The target was a bacterial EndoU nuclease domain-containing protein.

Target sequence: MAKEKPKDSIIAVRIAGGVRFAATAQNHIMLGDSTNGPGAHTGLHSFNVAAGQYPTRTVNITEHDSRVNDIYTASVSLRGGKAPKVSSFFPSDMDWNAIKAAITEAWEDCQIYAPQSEIYRQMMAKYNLGMCGMATIAGQRIWIGSMKSGKGPNGIETAFPAVNNKFN

Starting nanobody, numbered sequentially rather than by an antibody scheme: EVQLQASGGGLVQAGGSLRLSCAASRSLSDLLKMGWYRQAPGKQRELVASIFNSGSTSYPDSVKGRFAISRDNAENTVYLQMNSLKPEDTAVYYCNTFTKTGRNFWGQGTQVTVSS

The predicted pose of the binder on its target:
């Protein structure tokens, strides 16, 4: 059962260096979700070299990040060609622990700077994000975003990198 | 279901060059990307070059300008040209690929030793 997520930036100071992830986050981010119905797809933000099989999807790259080319957006199709979805992807050499570390860095960055920086608030508003912060990936400062505000008790369920400073 | 055969490693003096090859058992058009990784003793495996089916390439700063990845679609082979080699480039080099369905496969390693 998922635990209540902290909703207060002061509580973020108590847990500095740690971010709570939902029990489903690893599978959602690393493998993606699908419904049994055609055209439905959520998640999938990694093709990590140590990850498991992804048998039901086809991926076609649409844009590479100009600073870190192994960050990219891709059109992801379920088998059968239904309703593709664009997702952004972390570099393939980042395993789950590395991705968690990057998301944690971005979450802490967001807690520190979003209250005092209009740019962070503008990014979250423009892309309808519950969290948006920066992390260092391959020596570059990369925006990482999450759809979830403080609505759920489950911790972070998803997160994804920006490509060329944009979220899809 | 993708076999990768890496070759071309060896001993070379600093400042020299080597070319690694990675032959794939499937058409490169079926693959999303191919890459070269290396692992030195006591270190974690690190990416040194990748090439996507789009032709886009990526390199870390430690090899940028010295290493070049390329492909030959007719031979289903990806190459890593390594120039201006340094003792720090000494490692076992592995090729890796992702298919368009997100499965990945590794080749056997090939040793590169750069003497000072």

All structures and outcomes described here were computed, and none was measured.

Round 1 tried L32Y in the binder's CDR1, and the model judged the variant less likely to bind than the starting design. The leucine had rested against a hydrophobic patch formed by target F47, V59 and I61. With tyrosine there, the binder could not be placed reliably. A larger, rigid ring with a polar tip may have fitted that patch poorly. The starting design remained the current lead.

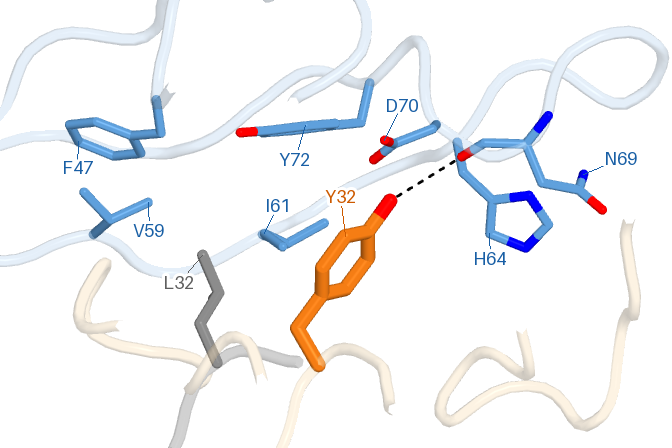
L32Y is shown with the old side chain in gray, the new one in orange and target residues, including F47, V59 and I61, in blue. The close-ups each come from a single predicted structure, whose polar contacts are dashed; the text follows the consensus of the predictions, so the two can differ.

In round 2, S56A in CDR2 made binding more likely by the model. Serine had lain against target H64, while alanine touched both H64 and N69. Farther away, binder T101 gained a main-chain hydrogen bond with target R57. The serine hydroxyl had shown no hydrogen bond to the target, so removing it may have made this spot easier to bury. The variant became the current lead.

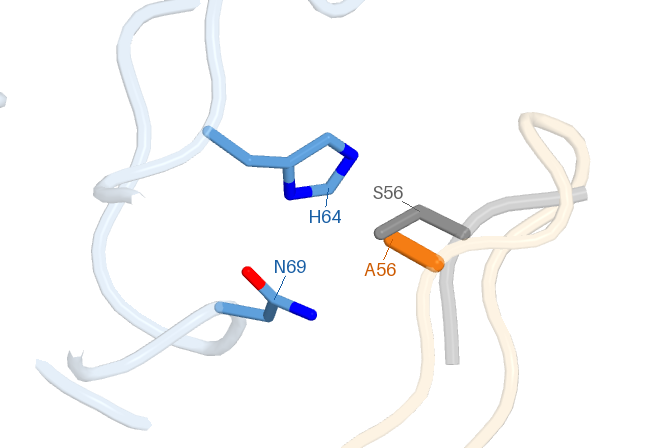
S56A is shown beside target H64 and N69.

Round 3 added S54T, also in CDR2, and the predicted likelihood of binding rose. Threonine kept the serine's hydrogen bond to target H64 and added packing against I61 and H64, plausibly through its extra methyl group. The gain came despite lost contacts between binder L32 and target V59, binder Y37 and target V49, and binder L47 and target D93. S54T was carried forward with S56A.

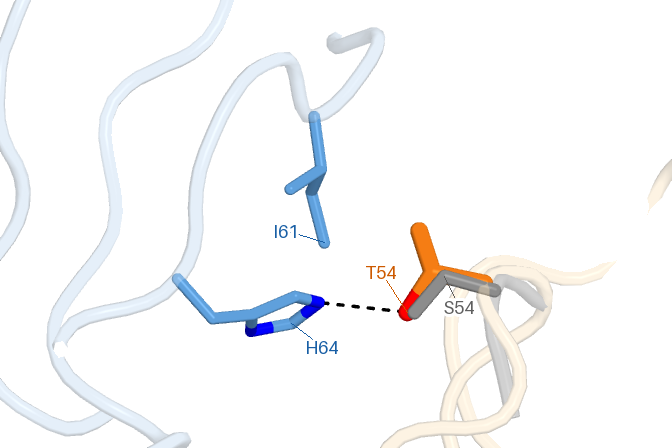
S54T appears with target I61 and H64.

Round 4 paired T101V with G102H in CDR3, leaving the design about as likely to bind as the current lead, by the model. Binder T101 had shared a backbone hydrogen bond with target Y54 in that lead, whereas valine only grazed target T56, R57 and T58. Histidine settled against target F47 and Y54, which glycine had hardly reached. The contacts lost in round 3 returned, but binder L32 left target F47 and binder F98 left target N48. Gains and losses may have cancelled, and neither substitution was kept.

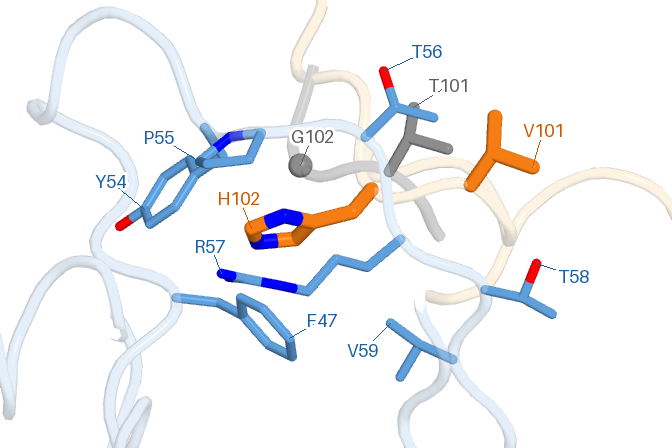
T101V and G102H are shown with target F47 and the stretch from Y54 to V59.

R103S, in CDR3, made no real difference to predicted binding in round 5. The arginine had formed a hydrogen bond with target Q53, and serine found no consistent partner. That bond apparently contributed little, as can happen when a flexible side chain has water as an alternative. The current lead retained R103.

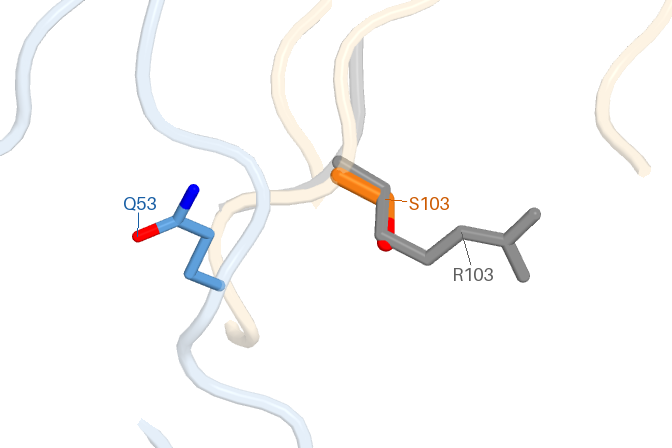
R103S is shown next to target Q53.

Round 6 tested F52L in CDR2, and the model rated the result far less likely to bind. The phenylalanine had sat among target I61, H64, D70 and Y72, and the leucine variant gave no dependable binding arrangement. Leucine is also hydrophobic, so the site probably needed the breadth and flat shape of the ring. F52 stayed.

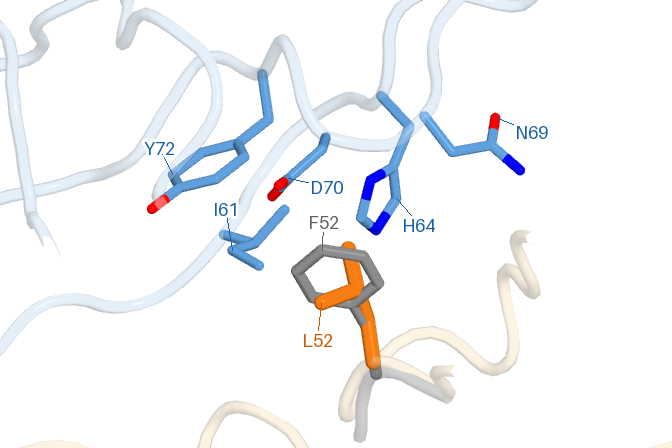
F52L is laid onto the earlier design's pose, among target I61, H64, N69, D70 and Y72.

Round 7 combined A56L in CDR2 with F98W in CDR3, which lowered the modelled likelihood of binding. Leucine touched target H64 and N69, just as alanine had. Tryptophan kept the phenylalanine's contacts with target F47, N48 and V49 and also reached Y54, while binder L32 lost touch with target F47. The added bulk may have disturbed the fit, but the contacts did not clearly explain the decline or show which substitution caused it. Both were dropped.

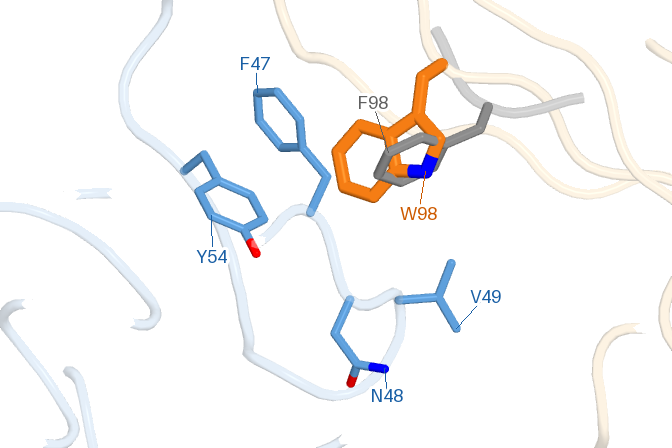
F98W is shown with target F47, N48, V49 and Y54.

In round 8, F98L and N104Y together made the design far more likely to bind, by the model. Within CDR3, leucine at 98 kept only the contact with target F47, giving up N48 and V49. At 104, where asparagine had leaned on target V49, tyrosine lay against F47, N48 and V49, hydrogen-bonded to the backbone of F47 and made a main-chain bond with target G52. Binder W106 gained contact with target V49, and binder L32 traded target F47 for V59. The smaller residue at 98 may have made room for the tyrosine, though neither substitution was tested alone. Both entered the current lead.

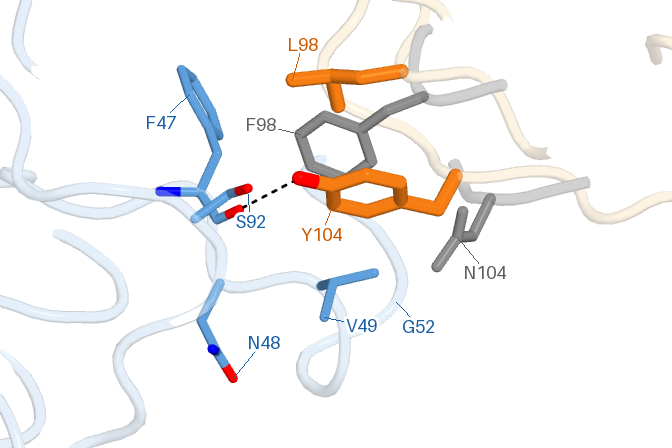
F98L and N104Y appear with target F47, N48, V49, G52 and S92.

Round 9 introduced L32F and Y104P, and binding became less likely in the prediction. Phenylalanine at 32 touched target F47, I61 and Y72, where leucine had touched V59 and I61. Proline at 104 kept none of the tyrosine's packing or hydrogen bonds. The salt bridge from binder K33 to target D70 also disappeared, as did the contact of binder W106 with target V49. Proline lacks both an aromatic ring and a backbone NH, making it a plausible cause, but L32F may have contributed too. The pair was discarded.

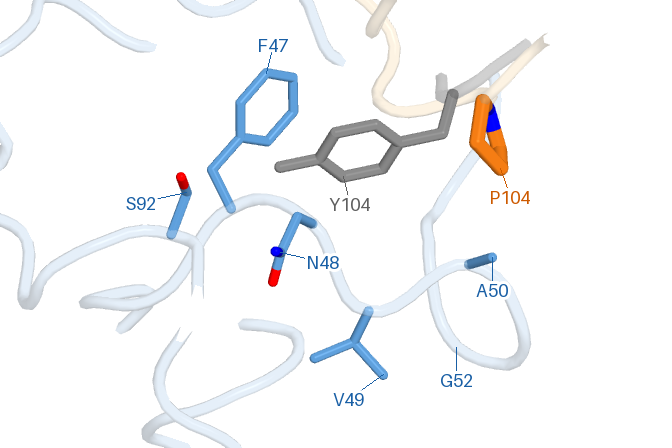
Y104P is shown near target F47, N48, V49, A50, G52 and S92.

With N53S in CDR2 and G102T in CDR3, round 10 produced a design that the model found more likely to bind. Position 53 went from no stable contact to a light touch on target I61. At 102, glycine's main-chain bond with target Y54 gave way to threonine packing against target F47 and R57 and hydrogen bonding to the backbone of P55 and R57. Binder F52 also reached target N69, while binder R103 and Y104 lost their packing with target Q53 and N48, respectively. The contacts suggested threonine as the larger contributor, without isolating its effect. The current lead took on both substitutions.

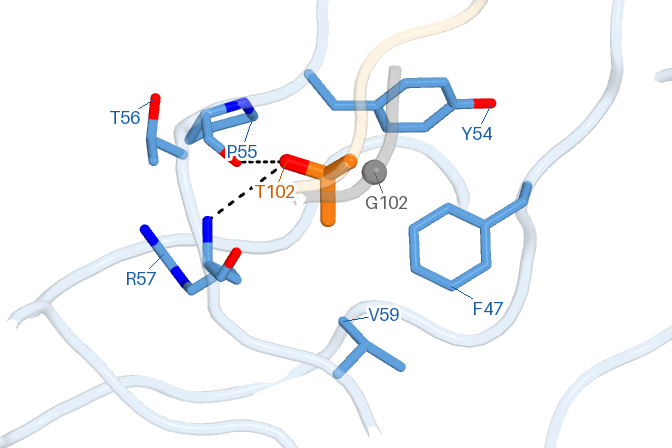
G102T is shown with target F47, Y54, P55, T56, R57 and V59.

Round 11 tried S58P in CDR2, which left the design less likely to bind by the model. Proline pressed against target N69 and D70, which serine had only brushed, and binder L47 gained contact with target D93. However, target N69 lost both its packing with binder F52 and its hydrogen bond to the backbone of binder T57. Proline's constrained backbone may have pulled these neighbours out of position. S58 was retained.

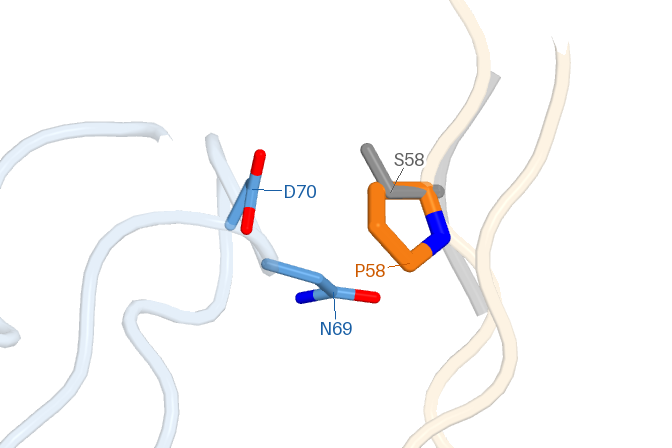
S58P appears beside target N69 and D70.

Round 12 made the substitutions F52Y and Y104F, and the predicted likelihood of binding fell sharply. Binder F52 had been surrounded by target I61, H64, N69, D70 and Y72. Binder Y104 had bonded to the backbone of target F47 and rested on V49 and Y54. The variant added a hydroxyl to one ring and removed it from the other, and no trustworthy complex emerged. This round alone could not separate the two effects, and neither change was kept.

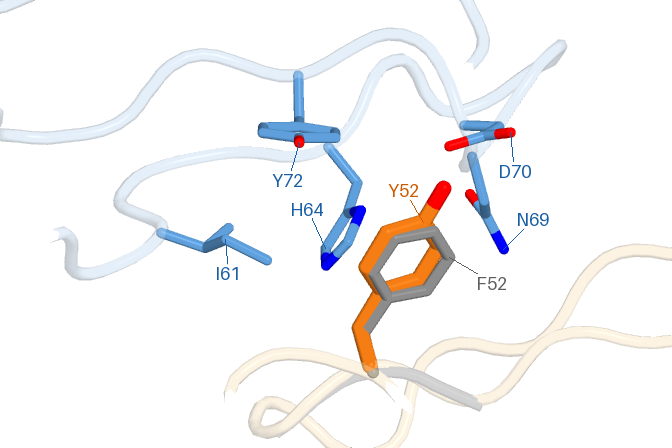
F52Y is overlaid on the earlier design's pose, with target I61, H64, N69, D70 and Y72.

After K33P in round 13, the model considered binding far less likely. This CDR1 lysine had hydrogen-bonded to target S92 in the current lead and had paired with target D70 in earlier designs. The proline variant had no reliable placement. Losing the long, charged side chain, distorting the local backbone, or both could have been responsible. K33 stayed.

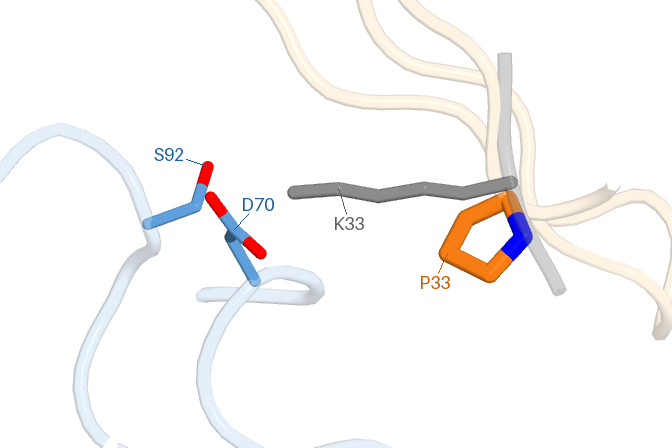
K33P is laid onto the earlier design's pose, near target D70 and S92.

Round 14 tested N96S at the base of CDR3, and the design was neither more nor less likely to bind by the model. Asparagine had only skimmed target V49, and serine made no lasting contact, consistent with a position that contributed little directly to the interface. The current lead was unchanged.

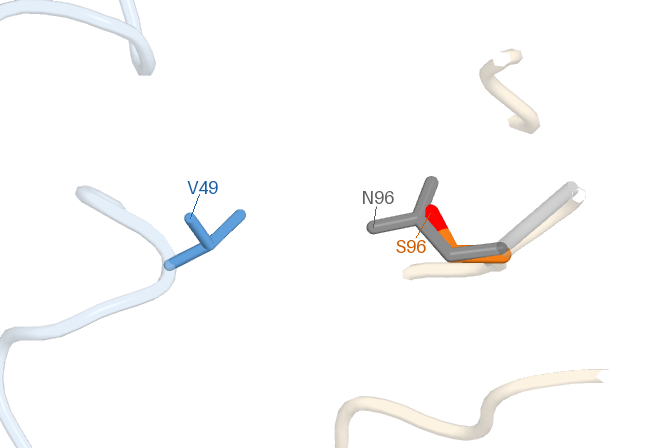
N96S is shown with target V49.

In round 15, F52Y came with T101S, and the variant was far less likely to bind according to the model. No convincing complex was predicted. Binder T101 had made only glancing contact with target T56 and R57, whereas binder F52 had been closely packed. Suspicion therefore fell on F52Y, which this variant shared with round 12. Both substitutions were set aside.

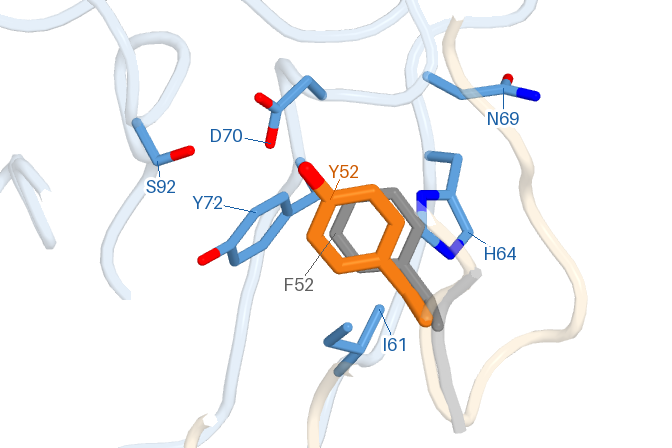
F52Y is placed on the earlier design's pose, with target I61, H64, N69, D70, Y72 and S92.

Round 16 tried F52Y alone, and predicted binding became far less likely. The phenylalanine's fit among target I61, H64, N69, D70 and Y72 again gave way to an uncertain placement of the binder. The added hydroxyl was thus enough to produce a large decline without Y104F or T101S. Taken with F52L, this suggested a site that suited a flat ring but lacked room or a bonding partner for a polar tip. F52 was retained.

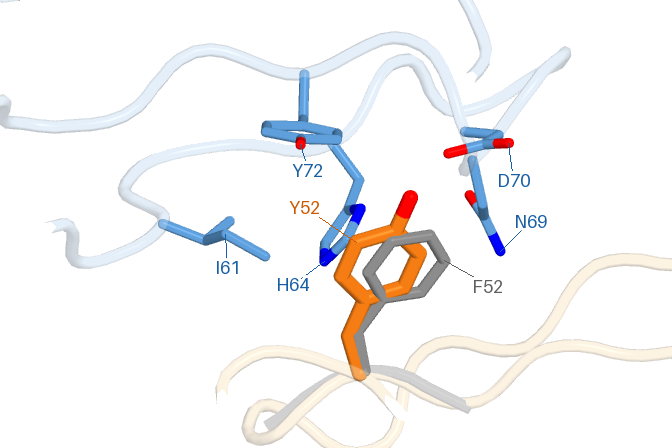
F52Y is superimposed on the earlier design's pose, beside target I61, H64, N69, D70 and Y72.

The best design overall came from round 10 and carried N53S, S54T, S56A, F98L, G102T and N104Y. By the model, it was far more likely to bind than the start, and its interface was predicted with confidence.

Final sequence: EVQLQASGGGLVQAGGSLRLSCAASRSLSDLLKMGWYRQAPGKQRELVASIFSTGATSYPDSVKGRFAISRDNAENTVYLQMNSLKPEDTAVYYCNTLTKTTRYFWGQGTQVTVSS

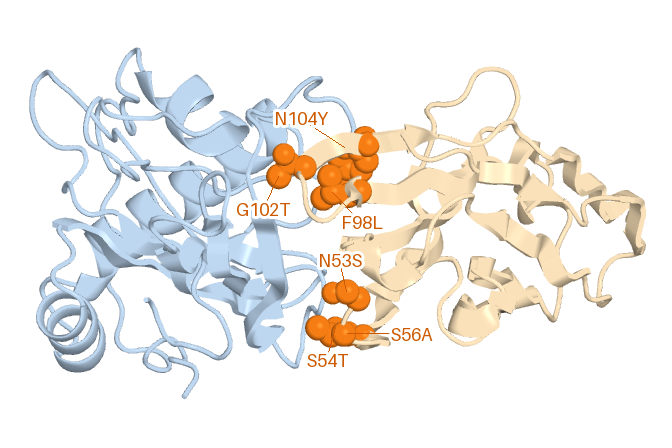
The whole final complex is shown with the target in pale blue, the binder in pale orange and the side chains that differ from the start as orange spheres.

On the target surface around I61, H64, N69, D70 and Y72, the predictions favored phenylalanine at binder position 52, supported by small side chains: threonine at 54 to pack and hydrogen-bond with target H64, and alanine at 56. In CDR1, they favored keeping leucine at 32 against target V59 and I61, and lysine at 33 within reach of target S92.

Along the target loop from F47 to R57, they favored leucine at binder position 98 together with tyrosine at 104, and threonine at 102, which arrived with serine at 53. Binder Y104 and T102 each combined packing with hydrogen bonding to the target's backbone, while framework residues Y37 and W106 covered target V49.

The predictions argued against leucine or tyrosine at binder position 52, tyrosine at 32, and proline at 33 or 58. L32F with Y104P and A56L with F98W were disfavored as pairs, and the changes tried at 96 and 103 mattered little. Extra contact alone did not ensure a predicted gain, particularly when it displaced contacts already in place.